The target was single-stranded DNA-binding protein.

Target sequence: MQQIPVDTNGATLMVATPPQPKYSNPKTQERAADRGTGELLSTLDVLFVKDGNAEVVRVAVAESAISGELPMGAPVALTGLIARPWENEFNGQKRHGISFRAVAVMAVDAGGSKNIKAA

Starting nanobody, numbered sequentially along the chain: EVQLVESGGGVVQPGRSLRLSCAASGFTLSKYLIHWVRQAPGKGLEWIGNINSGGITYYNPSLKSLVTISRDDSTNTLYLQMNSLRAEDTAIYYCARIVRDSDGGLKLYWGKGTLVTVSS

Folding the sequences together gives this model.
Amino acid sequence: MQQIPVDTNGATLMVATPPQPKYSNPKTQERAADRGTGELLSTLDVLFVKDGNAEVVRVAVAESAISGELPMGAPVALTGLIARPWENEFNGQKRHGISFRAVAVMAVDAGGSKNIKAA
Amino acid sequence: EVQLVESGGGVVQPGRSLRLSCAASGFTLSKYLIHWVRQAPGKGLEWIGNINSGGITYYNPSLKSLVTISRDDSTNTLYLQMNSLRAEDTAIYYCARIVRDSDGGLKLYWGKGTLVTVSS
């Protein structure tokens, strides 16, 4: 399976959806785990701004590799971001996409403050 | 149905301040993460900052001392206060939120923008 490293240098990354448990079977609530380490996985949505483009990507990461609280909107850093192109068939039609995995995610030192209504 | 309408742009002299507005319709602003972004002539998008549903703001570190984001829930309006404007702040300014497109994917949606020109 092809793995493509994603260069995050010079990128601005923000939490679009905070980390949520990833399930291999949502109906039984069986958790997805990293095949090599056995660690439970979570996913988050990240707004990825680089080279004048903005995209939202869903990233899987081990729960143990999430550092700090990652509320919606918070700037983050991703280490070891990898894209995996995939293709399968569903109802006789080819389908394709890209899945994303990171080694770690952490909040970055951009500061956060609560703002109330301004006059 | 979702609409974002930016206003308040214009020609201003360097060193002055300007407040931009973003009027939202078709959704309640305070329930969503809203961003301010800008695009200078011939350049790509630059993220300015955001405000989440809890009222917490985050800013681009390079702009943090020059900008303030606020929200007025009674008018469903977002604001961007910009101070000590410089020629490099000349750009089209947009407010933006993430929406789900017809294919189920997530995309950044923004309005037509408001032009700010900083010129002596």

Every structure and effect described here was computed by a model rather than measured.

## Mutant 1: N50E, I56Q, T57Y

All three mutations fell in the binder's CDR2. N50 had rested against target G73 and hydrogen-bonded to its backbone, T57 had shared a backbone hydrogen bond with target S113, and I56 had no steady partner.

With these mutations, predicted binding went down sharply, and the starting design remained the incumbent. The mutant could not be placed reliably on the target, so no new contacts could be read. Loss of the bond to G73 was one possible cause.

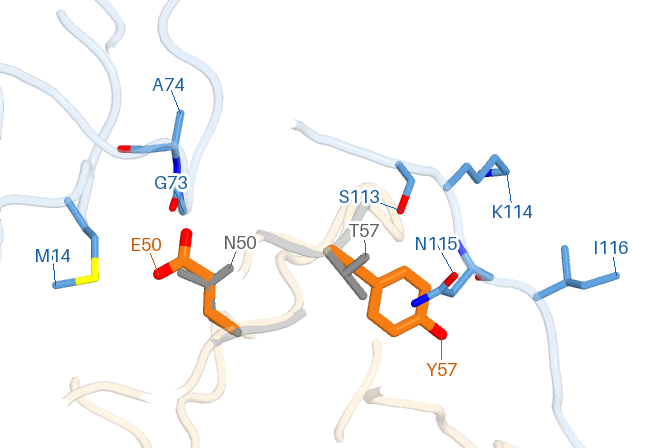
N50E and T57Y overlaid on the earlier pose near target G73 and S113, with old side chains gray, new ones orange and target residues blue. Here and below, any dashes link polar atoms that lie close in one sampled model; the text follows the consensus of the predictions, so the two can differ.

## Mutant 2: N52D, G54L, Y58N

In the same loop, N52 had hydrogen-bonded to the backbone of target M72, Y58 had lain across target G73, A74, P75 and G112, and G54 had made no lasting contact.

Introduced together, the mutations severely impaired modelled binding and left no dependable pose. A small, polar asparagine probably could not cover the surface that the tyrosine ring had, although the three effects could not be separated.

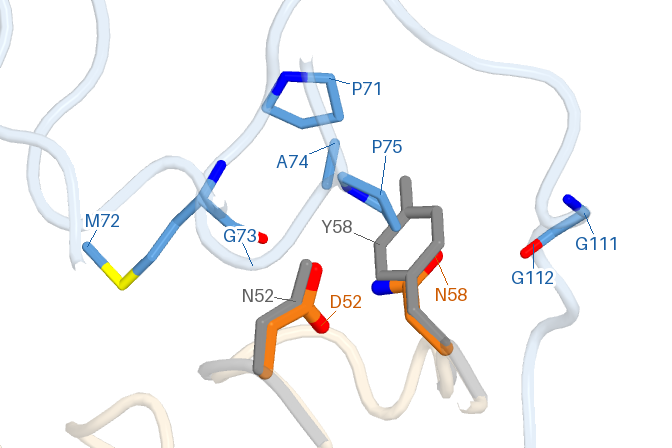
Y58N and N52D overlaid on the earlier pose near target M72, G73 and P75.

## Mutant 3: N50D

This single mutation replaced the amide of binder N50, which bonded to the backbone of target G73, with a similarly sized carboxylate.

Against the incumbent, the mutant lost heavily on predicted affinity, and its position on the target became uncertain. Asparagine can donate a hydrogen bond to a backbone carbonyl and charged aspartate cannot, which suggested that the site needed a neutral donor as well as the right size.

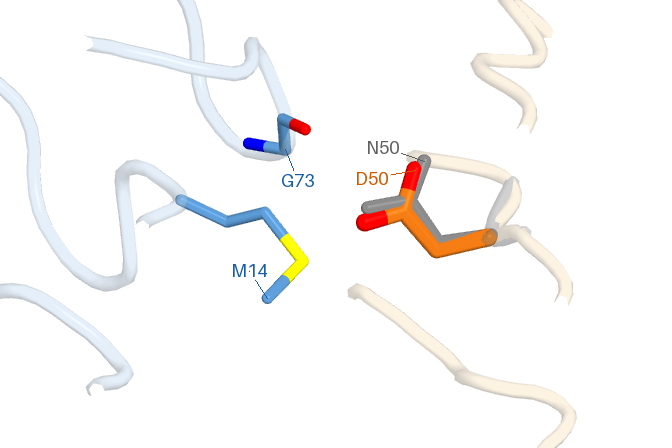
N50D overlaid on the earlier pose near target M14 and G73.

## Mutant 4: T57I

Binder T57 had held target S113 through a bond between their backbones, which need not depend on the side chain.

Predicted binding after T57I was stronger, and this mutant became the incumbent. I57 kept the bond and also nestled against target S113 and N115, while binder I51 gained contact with N115. The larger, nonpolar side chain probably added packing while preserving threonine's branched shape, which suits an extended backbone.

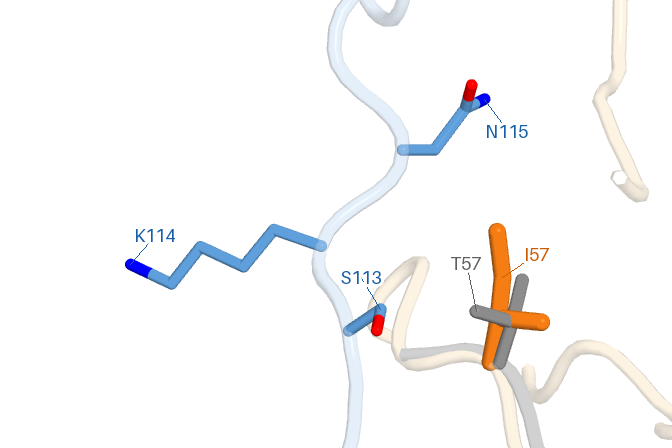
T57I beside target S113, K114 and N115.

## Mutant 5: G55V, I56L, Y59E

In the new incumbent's CDR2, G55 had shared a backbone hydrogen bond with target N115, I56 had touched target G112 and K114, and Y59 had grazed target S113.

The computed verdict on this combination was unfavorable. V55 kept the bond and reached target K114 and I116, L56 met target P71 and K114, and E59 brushed target A110. However, I51 no longer packed against N115, nor I57 against S113. Giving up those recent gains may have outweighed the new contacts.

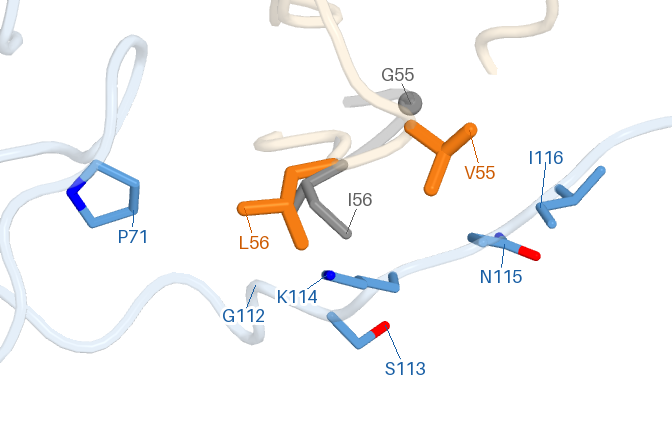
I56L and G55V beside target P71, K114, N115 and I116.

## Mutant 6: L33F, N52S, I57T

L33 in CDR1 had leaned on target M72 and G73, and binder N52 had both touched and hydrogen-bonded to M72. I57T restored the original threonine beside target S113 and N115.

These mutations seemed to diminish predicted affinity greatly, and no trustworthy complex emerged. Phenylalanine may have been too bulky, or serine too short to reach the target backbone, on top of any packing lost with I57.

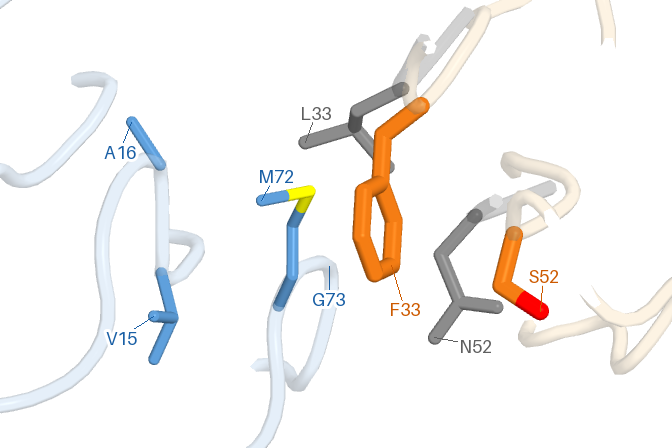
L33F and N52S overlaid on the earlier pose near target M72 and G73.

## Mutant 7: L33S

Here binder L33 alone was changed, putting a small hydroxyl side chain where leucine had covered target M72 and G73.

Modelled binding fell steeply, and the mutant had no well-defined placement. The likely explanation was that the target's methionine needed a nonpolar partner with enough reach, and serine was both too short and too polar.

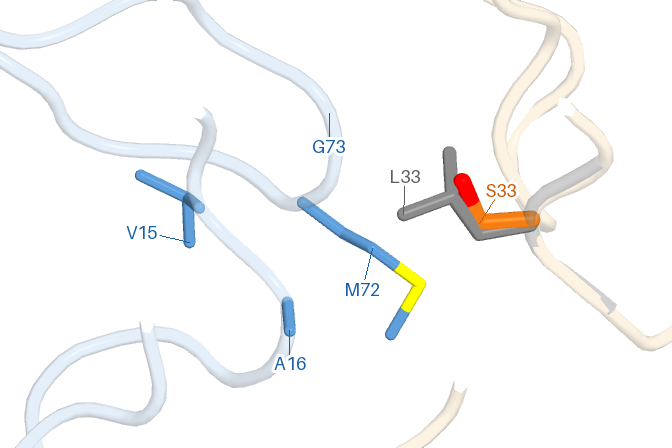
L33S overlaid on the earlier pose near target A16, M72 and G73.

## Mutant 8: N50D, Y58L, L106H

Binder N50 and Y58 had both met the target loop around G73, while L106 in CDR3 had rested on target D45 and V56.

In combination, the mutations badly impaired predicted binding, leaving no reliable contacts to inspect. N50D had caused a large loss by itself, so this mutant revealed little about the other two mutations.

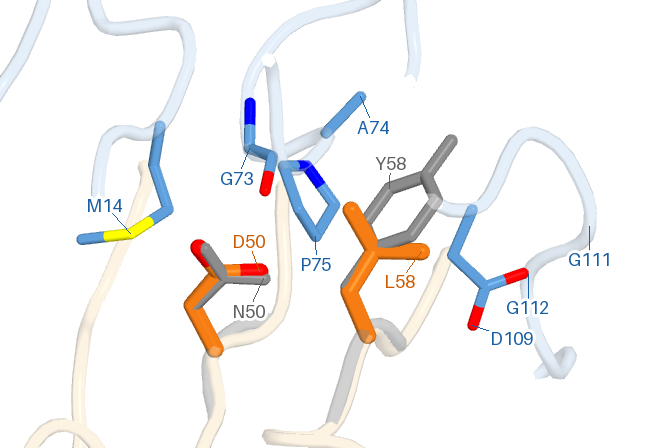
Y58L and N50D overlaid on the earlier pose near target G73, P75 and G112.

## Mutant 9: Y58P

Proline replaced binder Y58, which had spanned two target segments, G73 to P75 and the loop at G112.

The mutant lost to the incumbent by a wide margin in computed affinity and could not be positioned with confidence. Proline removes the aromatic surface and also constrains the backbone, here next to the bond between binder I57 and target S113. Either effect could have been responsible.

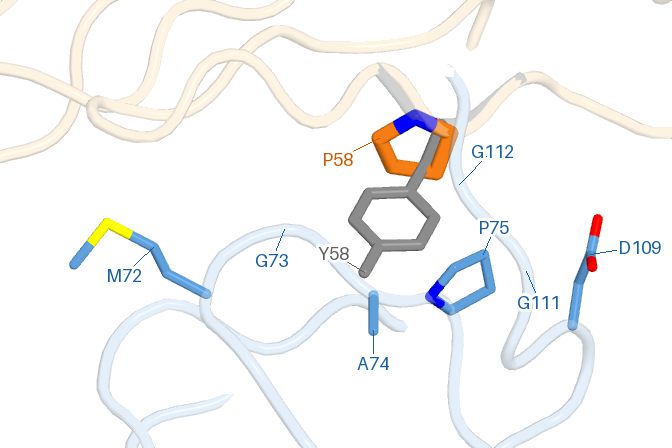
Y58P overlaid on the earlier pose near target G73, A74, P75 and G112.

## Mutant 10: L29I, I56T, G105R

Of these binder residues, only I56 had steadily touched the target, at G112 and K114. L29 lay in CDR1 and G105 in CDR3.

Binding after the three mutations was predicted to be stronger, and all were carried into the new incumbent alongside T57I. T56 retained contact with G112 but not K114, while I29 and R105 found no steady partners. The contacts did not explain the gain, and no single mutation could be credited.

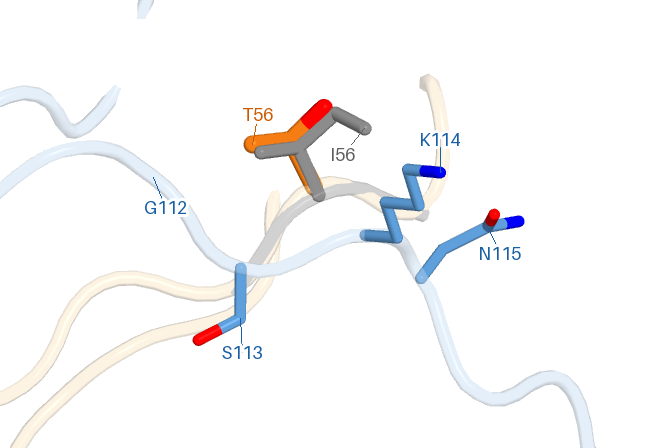
I56T beside target G112 and K114.

## Mutant 11: L33Q, I57T, L106I

One nonpolar residue changed in each CDR. L33 had touched target M72 and G73, I57 target S113 and N115, and L106 target D45 and V56.

When the set was evaluated, its predicted effect on binding was strongly unfavorable, with no credible pose. A polar residue at binder position 33 may have been costly, as with L33S, but the reversion at 57 and the altered branching at 106 could also have contributed.

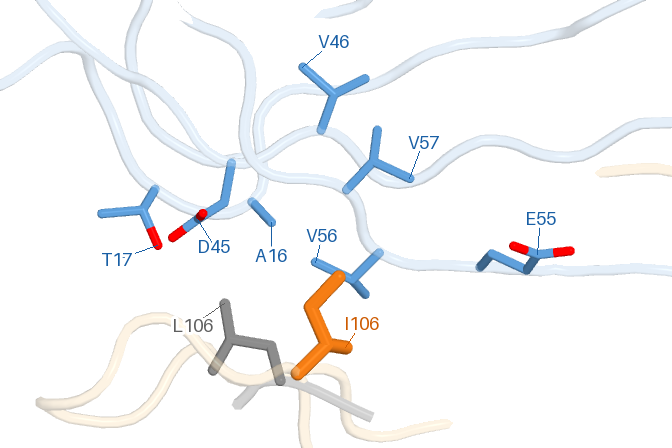
L106I overlaid on the earlier pose near target A16, D45 and V56.

## Mutant 12: Y58P

Y58P was now made in the updated incumbent, where the tyrosine still covered target G73, A74, P75 and G112.

The mutation again appeared to diminish modelled affinity drastically, and the binding arrangement was unresolved. The intervening mutations, including nearby I56T, had apparently not made this position any more tolerant of proline.

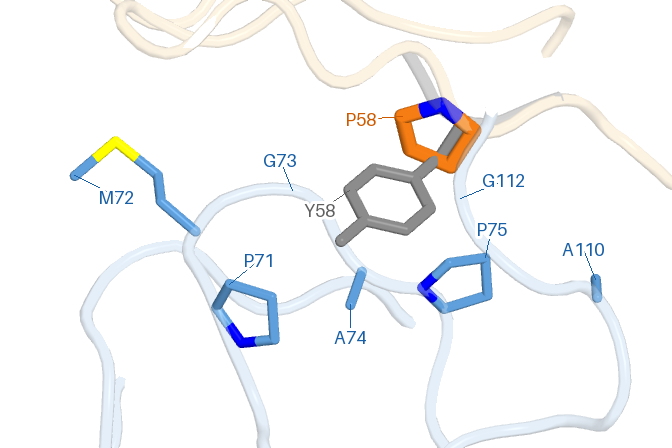
Y58P overlaid on the earlier pose near target A74, P75 and G112.

## Mutant 13: G54E, I98V, K107R

I98 in CDR3 had contacted target A16 and V56. Neither G54 in CDR2 nor K107 in CDR3 had consistently reached the target.

With these mutations, predicted binding went up, and the mutant became the incumbent. None of the new residues made steady contact, but binder L106 now reached target A16. Trimming I98 to valine may have let L106 settle closer, although the two charged replacements could have acted indirectly.

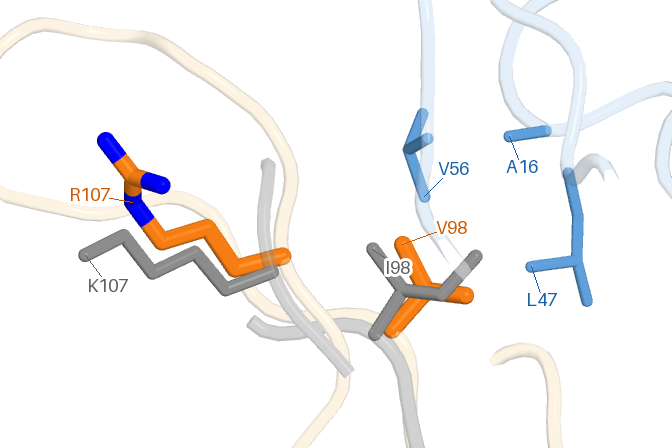
I98V and K107R shown with target A16, L47 and V56.

## Mutant 14: T56I, I57T, R100E

Two mutations restored original CDR2 residues, where T56 had touched target G112 and I57 target S113 and N115. The third reversed the charge of binder R100, which had sat near the similarly positive target R58.

Together they impaired predicted binding. I56 still met G112, and T57 kept its backbone bond and N115 contact while trading packing on S113 for another hydrogen bond. E100 formed no steady salt bridge. Binder V98 gained target V56, but binder L45 lost target N53 and L106 lost target A16. Reduced packing was a plausible cause, consistent with the earlier benefit of T57I alone.

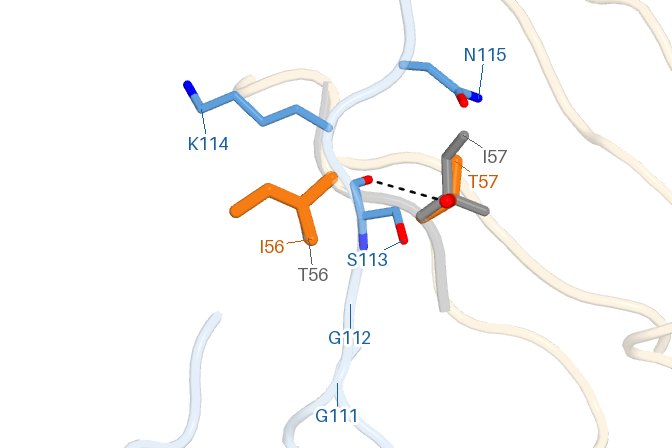
I57T and T56I beside target G112, S113 and N115.

## Mutant 15: N50Y, Y58L, L106V

Binder N50 had bonded to target G73, Y58 had covered the same loop, and L106 had touched target A16, D45 and V56.

The mutant trailed the incumbent badly on predicted affinity, and no convincing pose was found. Tyrosine may have crowded the asparagine's site, while the smaller residues at 58 and 106 probably offered less packing surface.

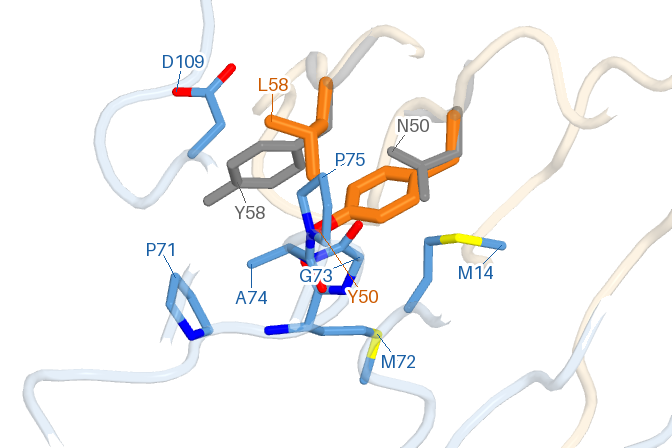
Y58L and N50Y overlaid on the earlier pose near target M14, G73 and P75.

## Mutant 16: T56A, Y58K, L108I

Binder T56 and Y58 had shared target G112, with Y58 extending over G73 to P75. L108 in CDR3 had pressed against target L47 and A54.

Computed binding after these mutations was far weaker, and the new contacts could not be established. A flexible, charged lysine was probably a poor substitute for the flat ring, though its effect was not isolated.

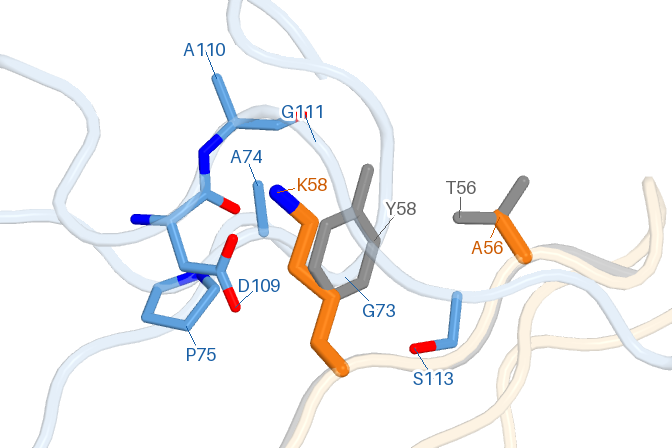
Y58K and T56A overlaid on the earlier pose near target G73, P75 and S113.

## Mutant 17: N52H, Y58L, R100Q

Binder N52 had hydrogen-bonded to target M72, binder Y58 had lain on the adjoining target residues, and binder R100 had been close to target R58.

The predicted effect was highly unfavorable, with no secure placement on the target. Any relief of charge repulsion from R100Q was presumably overwhelmed by the changes to the two CDR2 contacts.

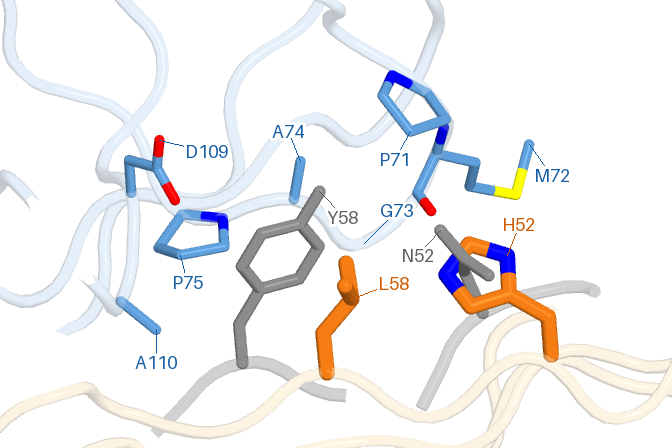
Y58L and N52H shown with target M72, G73 and P75.

## Mutant 18: N50F, N52M, Y58W

Nonpolar residues replaced binder N50 and N52, which had bonded to the backbone of target G73 and M72. A larger ring replaced Y58 over target G73 to P75 and G112.

The combination seemed to reduce predicted affinity sharply and yielded no reliable pose. Extra hydrophobic bulk apparently could not stand in for the two hydrogen bonds. Whether tryptophan alone would have been tolerated remained unknown.

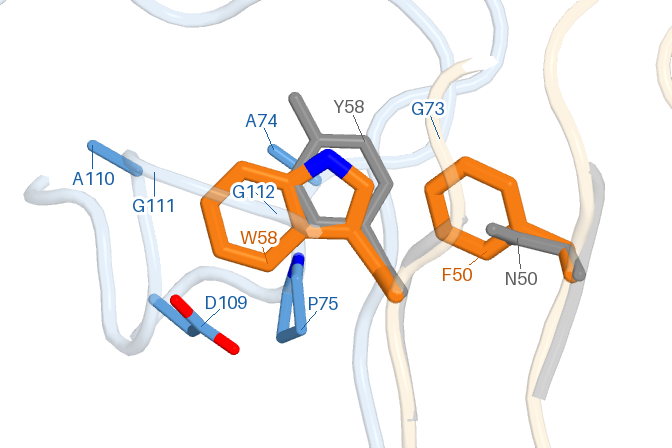
Y58W and N50F overlaid on the earlier pose near target G73, P75 and G112.

## The resulting design

Mutant 13 was the best design overall, carrying L29I, G54E, I56T, T57I, I98V, G105R and K107R. Its predicted binding was far better than that of the starting nanobody, and its interface was modelled with moderate confidence.

Final sequence: EVQLVESGGGVVQPGRSLRLSCAASGFTISKYLIHWVRQAPGKGLEWIGNINSEGTIYYNPSLKSLVTISRDDSTNTLYLQMNSLRAEDTAIYYCARVVRDSDGRLRLYWGKGTLVTVSS

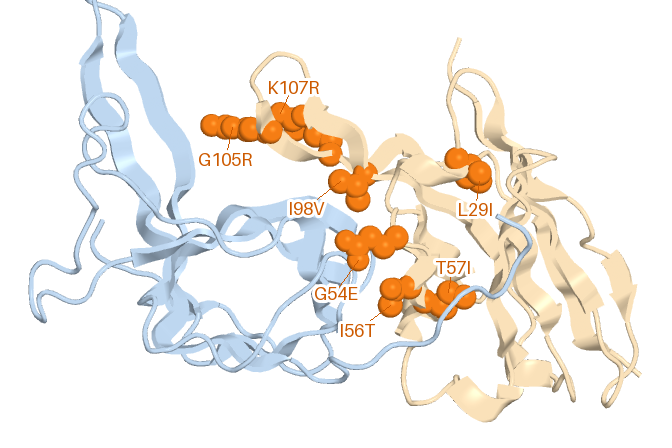
The whole final complex, with the target pale blue, the binder pale orange and side chains that differ from the start as orange spheres.

## What the predictions favored

The predictions favored preserving the binder's hold on the target loop from M72 to P75. That meant a nonpolar leucine at 33, neutral amides at 50 and 52 to bond with the target backbone, and a tyrosine ring at 58. Serine at 33, aspartate at 50 and proline at 58 were each very costly alone. Every combination that altered any of these four positions also fared far worse, though N52 was never changed by itself.

Along target G112 to N115, the favored design paired backbones through binder G55 and I57, with isoleucine adding packing in the only gain traced to a single mutation. On the target's strands, it kept nonpolar contacts from L106 and L108, supported by the untested binder residues H35, L45, W47 and W110.

Predicted gains came from modest changes at binder positions 56, 57 and 98, mostly accompanied by mutations outside the contact surface. The predictions favored such small adjustments, and argued against introducing charge, proline or very different sizes into the four positions that gripped the target's M72 loop.